# Tuning a nanobody against bacterial phosphate propanoyltransferase

Target sequence: MGLKQKESLISDISEIRLVEINTIMNHTVPIEVSARHIHLSQNDLDILFGKGYKLTEFKKISQPGQFASREVVKIVGHKSQFDNVRIIGPIRKQTQLEISATDAYQLGIEPQVRISGDLNGTNGDVKVVGLHGKIDLTSGVIIAQRHLHIEPEKMSEFGLKHDQLISIKTDGIRSVVFNNVAVRSRYGEDVLFFQLDVDEANAAGIKNGGEGEIVV

Starting nanobody (VHH): QVQLQESGGGLVQAGGSLRLSCTTSGRTYDILYMSWFRQAPGEEREFVGAINVVFGSTDYADSVKGRFTISRDNAKNTFYLQMNSLKTEDTAVYYCAALADSPHYLFGLEDYWGQGTQVTVSS

Structure prediction before any mutation:
Amino acid sequence: MGLKQKESLISDISEIRLVEINTIMNHTVPIEVSARHIHLSQNDLDILFGKGYKLTEFKKISQPGQFASREVVKIVGHKSQFDNVRIIGPIRKQTQLEISATDAYQLGIEPQVRISGDLNGTNGDVKVVGLHGKIDLTSGVIIAQRHLHIEPEKMSEFGLKHDQLISIKTDGIRSVVFNNVAVRSRYGEDVLFFQLDVDEANAAGIKNGGEGEIVV
Amino acid sequence: QVQLQESGGGLVQAGGSLRLSCTTSGRTYDILYMSWFRQAPGEEREFVGAINVVFGSTDYADSVKGRFTISRDNAKNTFYLQMNSLKTEDTAVYYCAALADSPHYLFGLEDYWGQGTQVTVSS
Repeated sequence: MGLKQKESLISDISEIRLVEINTIMNHTVPIEVSARHIHLSQNDLDILFGKGYKLTEFKKISQPGQFASREVVKIVGHKSQFDNVRIIGPIRKQTQLEISATDAYQLGIEPQVRISGDLNGTNGDVKVVGLHGKIDLTSGVIIAQRHLHIEPEKMSEFGLKHDQLISIKTDGIRSVVFNNVAVRSRYGEDVLFFQLDVDEANAAGIKNGGEGEIVV
Repeated sequence: QVQLQESGGGLVQAGGSLRLSCTTSGRTYDILYMSWFRQAPGEEREFVGAINVVFGSTDYADSVKGRFTISRDNAKNTFYLQMNSLKTEDTAVYYCAALADSPHYLFGLEDYWGQGTQVTVSS
């Protein structure tokens, strides 16, 4: 009863701890901190820069097929404006402005938190000014839901599903556990990066190039 | 990081000309726009003009249009402000500024400023 049973229990606990350690050895993901930016439809690009205009690639970004363009726009709100907001290519079906909550306060507007591309019922209430024209953007202004881009193979390896909500922990003196991180995994479109806006990154004391750990 | 240094300021009589230089160094390939600003004592900093590095197009404040010209040399490390038909009202410290890619944020843009160069236009 005594030593034999204690030794068996200790062995069982050790195996459980090894399994827990392997399970808890959660995946580390790189962090990108996204500043305010806009994606344009072809129609809006034509109005802002001229018919048939094509965006000029400044540099490729982490997600395949996407690029930071050399072109910028002005964003004019009720209270203030941002003179130089980066356009991200390629063109999309619908124009989308992504800003932080702090940016929204400065502009005097009240956007919703949304997944990129989910623009039905969103607010606008800004003017977008380009080189050769301007538009009134009545919808498509969002605060982007924090999200994890991940390749489908890695998503399966990590035991995750597209549109799953997860938590990611940061390190350091201002560490944060970010809940409600949306998993985004589309073939040929998503490469592993946890994306935050500037407000979220500042709360956690992190910069572009930091790391987070998936907790669930 | 982009570094900027102005030169070519000085004393000039009204009606005269002066050419300012803005020498760039560091991460110059990250620059999207170069601008000139000026500030007279007791005044707010005023936009003078800018050049879009991508398109080469220029834009100027109404107060200097037709008199000032922004250009760059072929080496791409120096931008110029050619100031002609100078007036006493043009007296100010002149700053060059670069709008460039941020090293800290994806899609972010940052402003970099020179130290300024004094231009004094005497009557």

The site on phosphate propanoyltransferase combined strand residues such as E32, V33, S34, F58 and K59, loop residues such as A35, I61, R70, N84, R86 and N208, and the helical V198. The starting nanobody engaged it mostly through CDR3, with further contacts from CDR1 and CDR2. Numbering is sequential along each chain, not by an antibody scheme, and all mutations were in the binder.

Every structure here was modeled, and every binding outcome was predicted from those models rather than measured.

## 1. F55V and H104Y

Computed binding went up with F55V and H104Y, and both were kept. In CDR2, F55 had rested against target Y53, whereas the smaller valine found no lasting partner. In CDR3, position 104 traded a backbone hydrogen bond with target N208 for tyrosine packing against target K207. Aromatic rings sit well along a lysine's hydrocarbon stem, which may have helped, but this step did not separate the mutations.

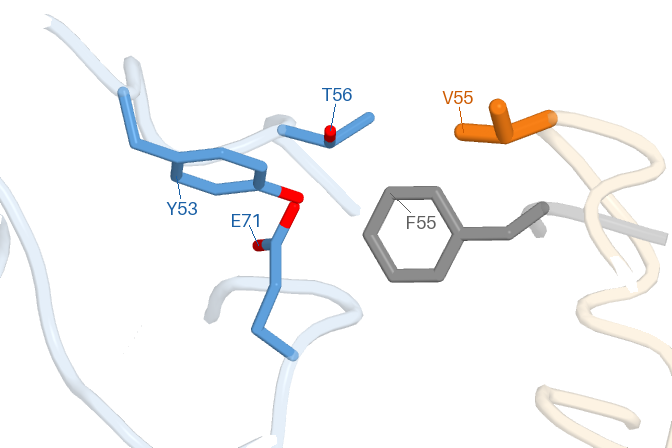
F55V near target Y53, T56 and E71, with the old side chain in gray, the new one in orange and target residues in blue. In every panel, a dashed line is a polar contact in that particular model; the text goes by what most predictions agree on, which may be fewer bonds.

## 2. F107M and L109I

The CDR3 pair F107M and L109I scored far below the best design so far. F107 had lain among target S34, H37, I61, R86 and I88, and L109 against target N84 and R86. The variant could not be placed reliably, so its contacts were unknown. Both replacements were still hydrophobic, suggesting that shape mattered at one or both positions.

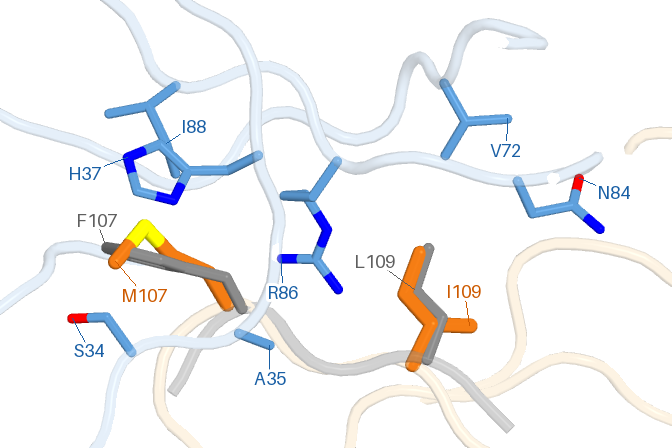
F107M and L109I with target S34, H37, N84, R86 and I88.

## 3. D101W and L106T

D101W with L106T sent computed binding sharply down. In CDR3, D101 had touched target F58 and formed salt bridges with target K59 and R86. L106 had leaned on target E32 while its backbone hydrogen-bonded to that of target V33 and A35. No dependable pose emerged. Tryptophan replaced a complementary charge with bulk, and threonine put a short, branched side chain beside the backbone pairing; either could have been responsible.

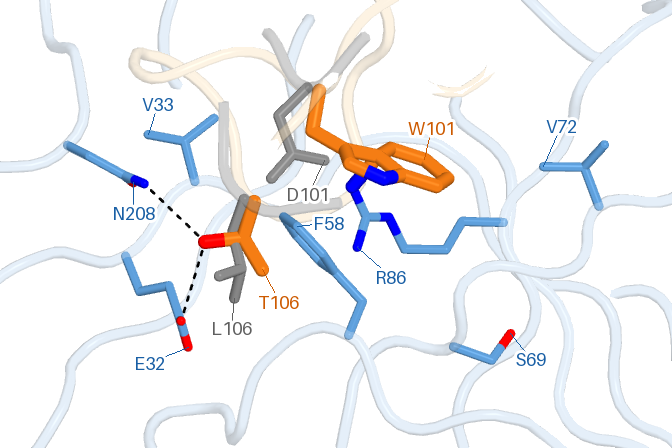
D101W and L106T with target E32, V33, F58 and R86.

## 4. L106D and L109N

L106D and L109N also scored far below the best design so far. The leucines had provided nonpolar packing, L106 against target E32 and L109 against target N84 and R86. With short polar residues there, the binding geometry became uncertain. Lost packing was a plausible cause, and aspartate might also have been repelled by target E32.

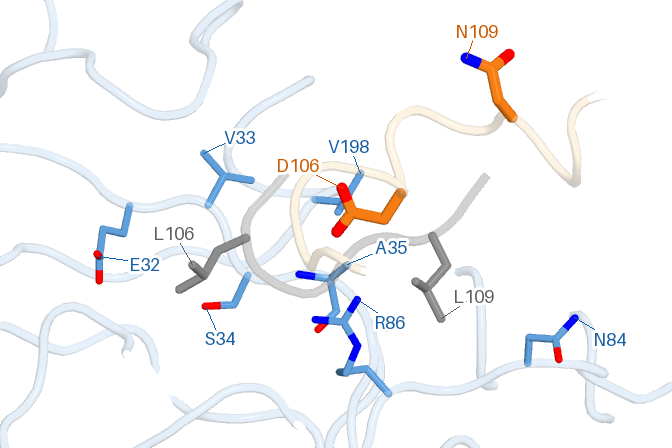
L106D and L109N laid onto the earlier design's pose, near target E32, V33, A35, N84 and R86.

## 5. D30F and D111Q

Computed binding held about steady with D30F and D111Q, and neither was carried forward. Position 30 in CDR1 only grazed target F58, whether as aspartate or phenylalanine, so the added ring found no substantial packing. In CDR3, glutamine lost the faint contact D111 had made with target N84. Both positions appeared peripheral.

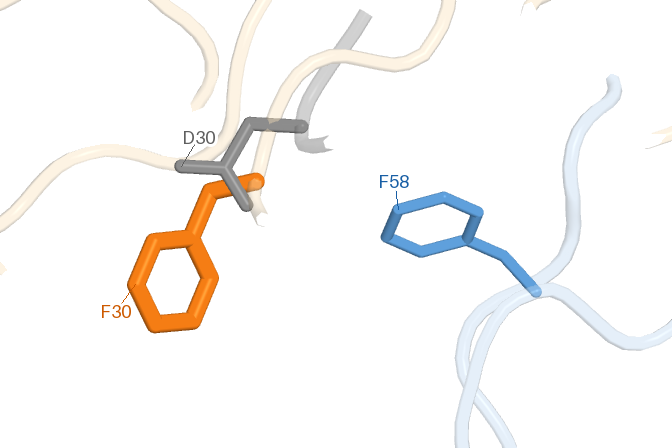
D30F beside target F58.

## 6. Y33D and L99Q

With Y33D and L99Q, computed binding went down. Y33 in CDR1 had brushed target R70, E71 and V72, while L99 in CDR3 had packed against target N84. The new arrangement was too uncertain to read. Both mutations removed nonpolar surface, and the aspartate may have sat poorly near target E71, but neither could be singled out.

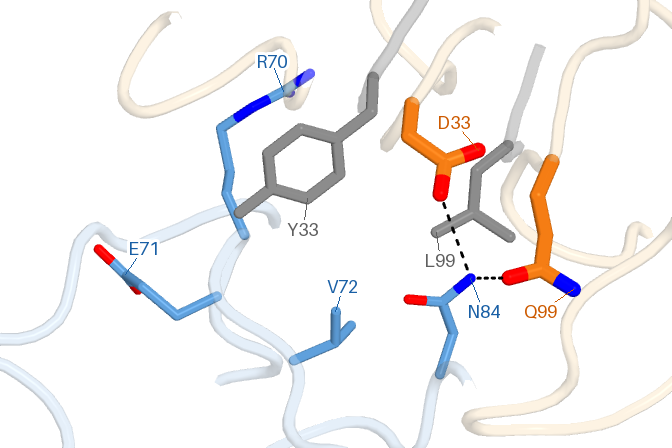
Y33D and L99Q with target R70, E71, V72 and N84.

## 7. V55Q and D101S

V55Q and D101S scored about level with the best design so far, which remained the step 1 design. Q55 made only glancing contact with target T56. S101 gave up the packing on target F58 and the salt bridges to target K59 and R86, but hydrogen-bonded to R86. This suggested that a small polar residue could stand in for the negative charge.

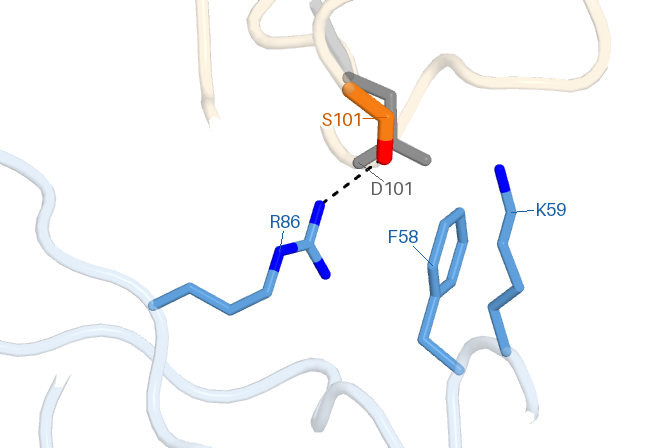
D101S with target F58, K59 and R86.

## 8. L99K and F107G

Computed binding fell steeply with L99K and F107G, and no trustworthy pose remained. Lysine put a positive charge where leucine had met target N84, in a site already carrying target R70 and R86. Glycine removed the ring that had covered target S34, H37, I61, R86 and I88. On this step alone, either mutation could have explained the loss.

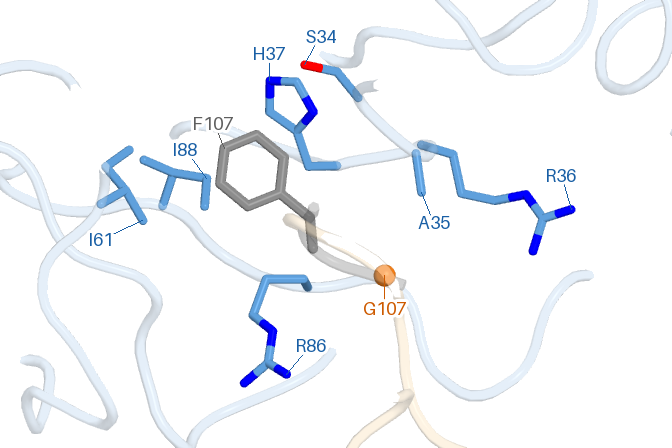
F107G with target S34, H37, I61, R86 and I88.

## 9. N52D and F107G

Paired with N52D, F107G scored above the best design so far, and both mutations were adopted. G107 only skimmed target A35, R36, R86 and I88, but its neighbors gained packing: binder Y105 on target A35, and binder L106 on target I61. Removing the ring may have let the loop settle differently.

In CDR2, N52 had lacked a steady partner, while D52 came just within reach of the oppositely charged target R70. The contrast with step 8 cast suspicion on L99K, although it did not show that glycine was beneficial by itself.

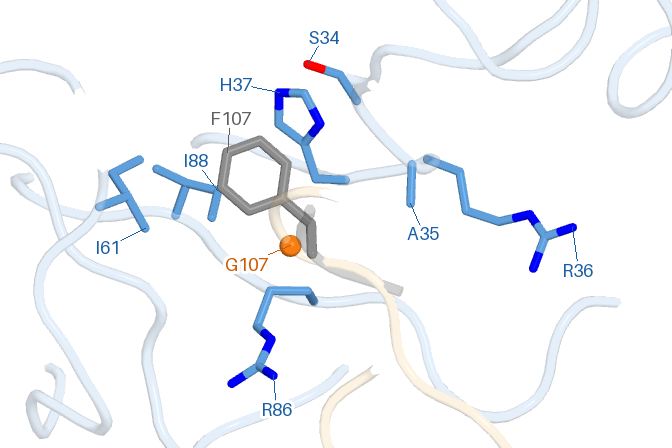
F107G among target A35, R36, I61, R86 and I88.

## 10. L106H and G108V

L106H and G108V drove computed binding far down. L106 had been packing against target E32 and I61 and pairing with the target backbone, while G108 lightly touched target A35 and R86. The variant had no convincing placement. A polar ring may have fitted badly at 106, or valine may have crowded a turn that needed glycine's flexibility.

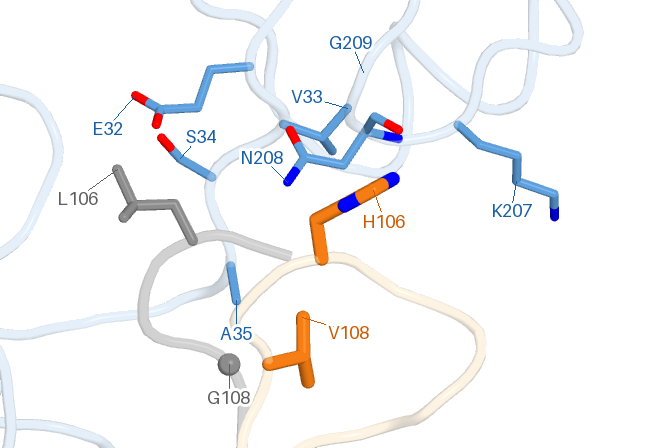
L106H and G108V laid onto the earlier design's pose, near target E32, V33, S34 and A35.

## 11. V54A and L106M

V54A with L106M raised computed binding, and this became the best design so far. M106 preserved the backbone hydrogen bonds to target V33 and A35 and the packing on target E32 and I61, and added packing on target S34. Its flexible, unbranched chain may have followed the strand better than leucine did. In CDR2, alanine lightened position 54's contact with target R70. The contacts pointed toward methionine, but it was not tested alone.

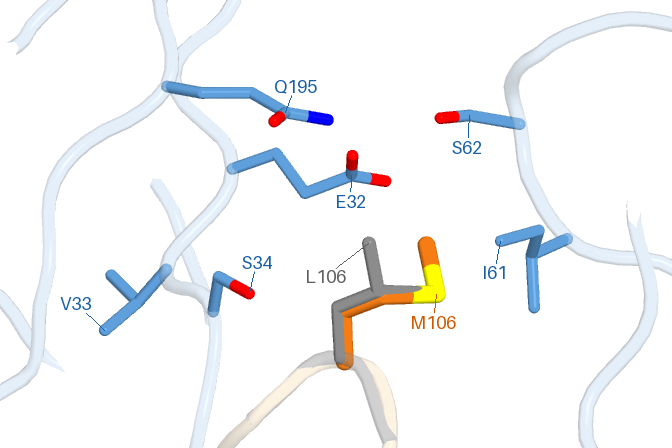
L106M with target E32, V33, S34 and I61.

## 12. L32E and Y105F

The variant carrying L32E and Y105F scored far below the step 11 design and could not be positioned with confidence. L32 in CDR1 had packed against target F58 and R70, with a hydrogen bond from its backbone to R70. Y105 in CDR3 had rested on target V33, A35 and V198. Glutamate was the more drastic change and may have spoiled the packing on F58, despite the nearby positive charge. A role for the tyrosine hydroxyl could not be excluded.

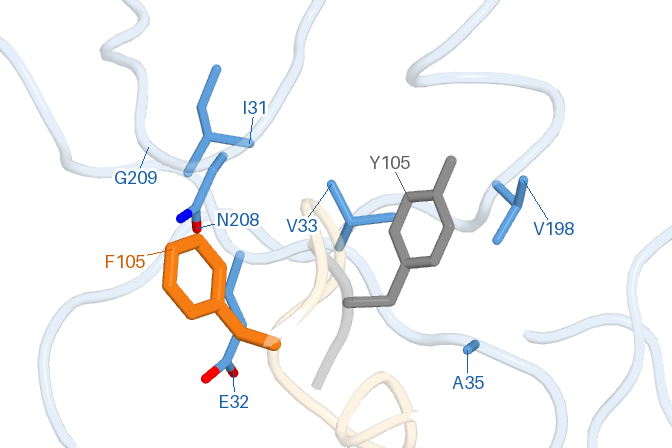
Y105F with target V33, A35, V198 and N208.

## 13. Y105G and D111S

Y105G and D111S lowered computed binding. Without its ring, position 105 no longer covered the hydrophobic patch of target V33, A35 and V198, and merely brushed target V33 and N208. S111 lost a marginal contact with target N84. Since a similar loss at 111 had been tolerated in step 5, the missing tyrosine was the likelier cause.

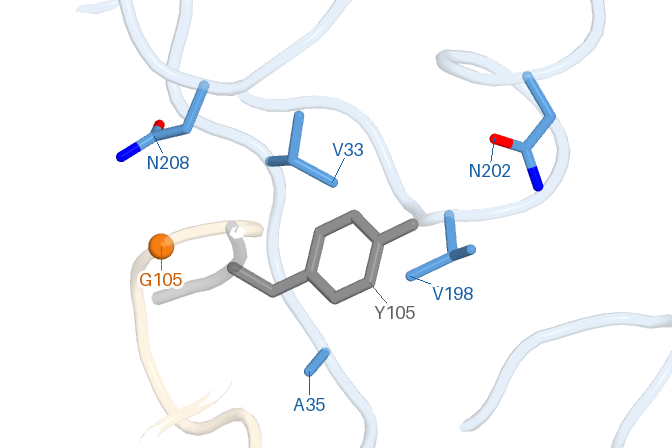
Y105G near target V33, A35, V198 and N208.

## 14. D30F and L109W

Computed binding dropped a long way with D30F and L109W, leaving no reliable view of the interface. D30 had hardly touched target F58, and D30F had been part of the neutral pair in step 5. That implicated L109W, whose large indole was probably a poor fit where leucine had lain against target N84 and R86.

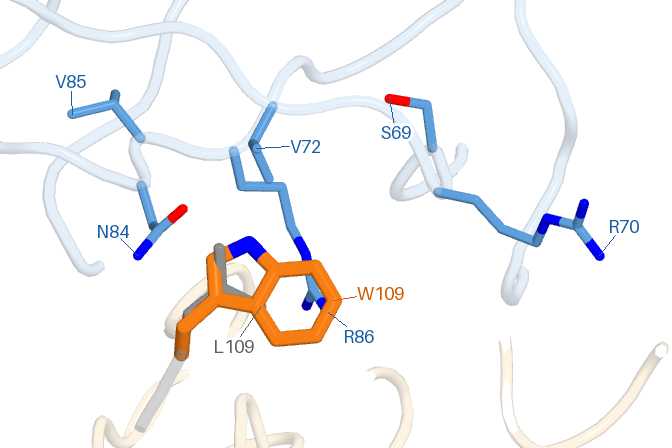
L109W with target V72, N84, V85 and R86.

## 15. Y104H and D111E

Y104H and D111E scored above the best design so far and were retained. Y104 had by then been packing against target N208, and the restored histidine hydrogen-bonded to it, a natural pairing of polar groups. E111, like the aspartate before it, only grazed target N84.

Elsewhere, binder D101 gained packing on target K59 and binder L109 on target V85, hinting at a small shift of the loop. Histidine's return also cautioned against crediting step 1 to tyrosine.

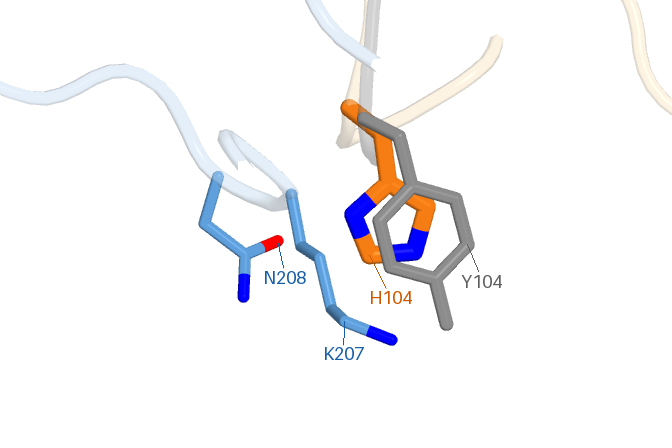
Y104H beside target K207 and N208.

## 16. M106L and G107Y

Computed binding went down with M106L and G107Y. L106 kept the backbone pairing and its contact with target E32, but lost target S34 and I61. Y107 packed on those residues and on target H37 and I88, much as the original phenylalanine had.

Meanwhile, packing disappeared between binder A54 and target R70, binder D101 and target K59, and binder Y105 and target A35. Binder E111 also came close to the like-charged target D83. Filling one patch seemed to compromise the wider fit, though the loss of methionine could have contributed.

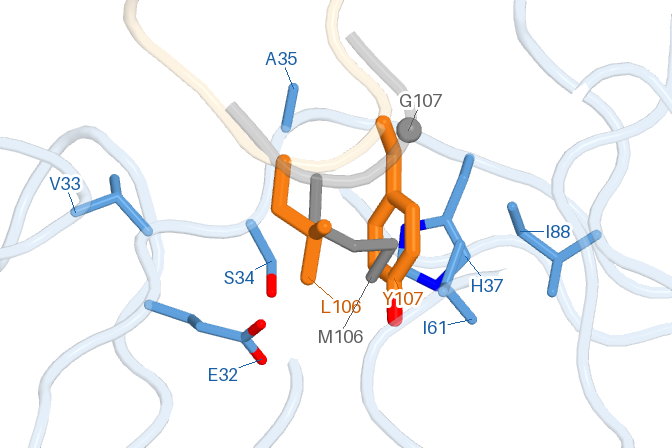
M106L and G107Y with target E32, S34, H37, I61 and I88.

## 17. L32N and D101F

L32N and D101F scored far below the best design so far, with no well-defined pose. Asparagine removed the hydrophobic side chain that had met target F58 and R70. Phenylalanine could not reproduce D101's salt bridges with target K59 and R86. The result echoed steps 3 and 12, consistent with a preference for a nonpolar residue at 32 and a small polar one at 101, though neither was isolated.

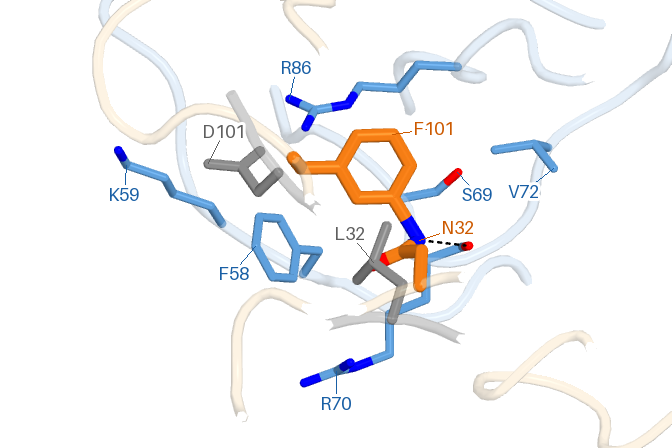
L32N and D101F with target F58, K59, R70 and R86.

## The resulting design and what the target favored

The best design overall came from step 15. It carried N52D, V54A, F55V, L106M, F107G and D111E, with position 104 back at histidine. Its computed binding was far above that of the start, and its predicted interface was moderately confident.

Final sequence: QVQLQESGGGLVQAGGSLRLSCTTSGRTYDILYMSWFRQAPGEEREFVGAIDVAVGSTDYADSVKGRFTISRDNAKNTFYLQMNSLKTEDTAVYYCAALADSPHYMGGLEEYWGQGTQVTVSS

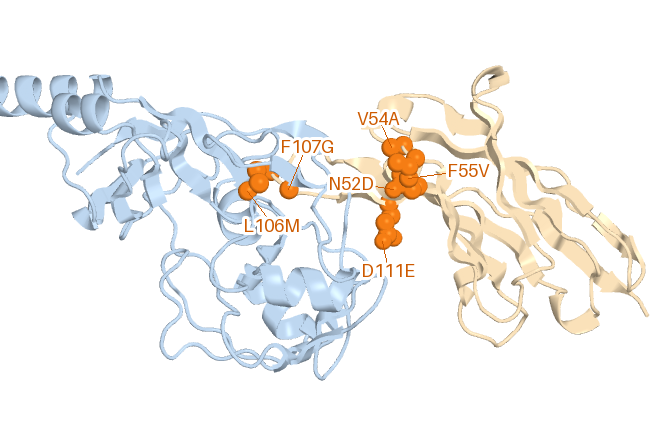
The final complex, with the target in pale blue, the binder in pale orange and side chains that differ from the start as orange spheres.

The predictions favored a CDR3 that paired its backbone at position 106 with target V33 and A35, carrying methionine or leucine there. Around it, they favored tyrosine at 105 on the hydrophobic patch by target V198, a hydrogen-bonding histidine at 104 by target N208, and leucines at 99 and 109 by target N84. Position 101 suited aspartate facing target K59 and R86, with serine apparently tolerated.

Outside CDR3, the modeled interface centered on target R70. Binder L32 and Y33 packed against it and hydrogen-bonded to it, A54 added packing, and D52 formed a salt bridge with it in the final model.

The predictions disfavored variants with polar or charged residues at 32, 99 or 106, bulky aromatics at 101, or any tested replacement of Y105 or L109. Glycine sufficed at 107, even though a ring there touched more of the target. Because all mutations came in pairs, these preferences remained inferences about individual positions.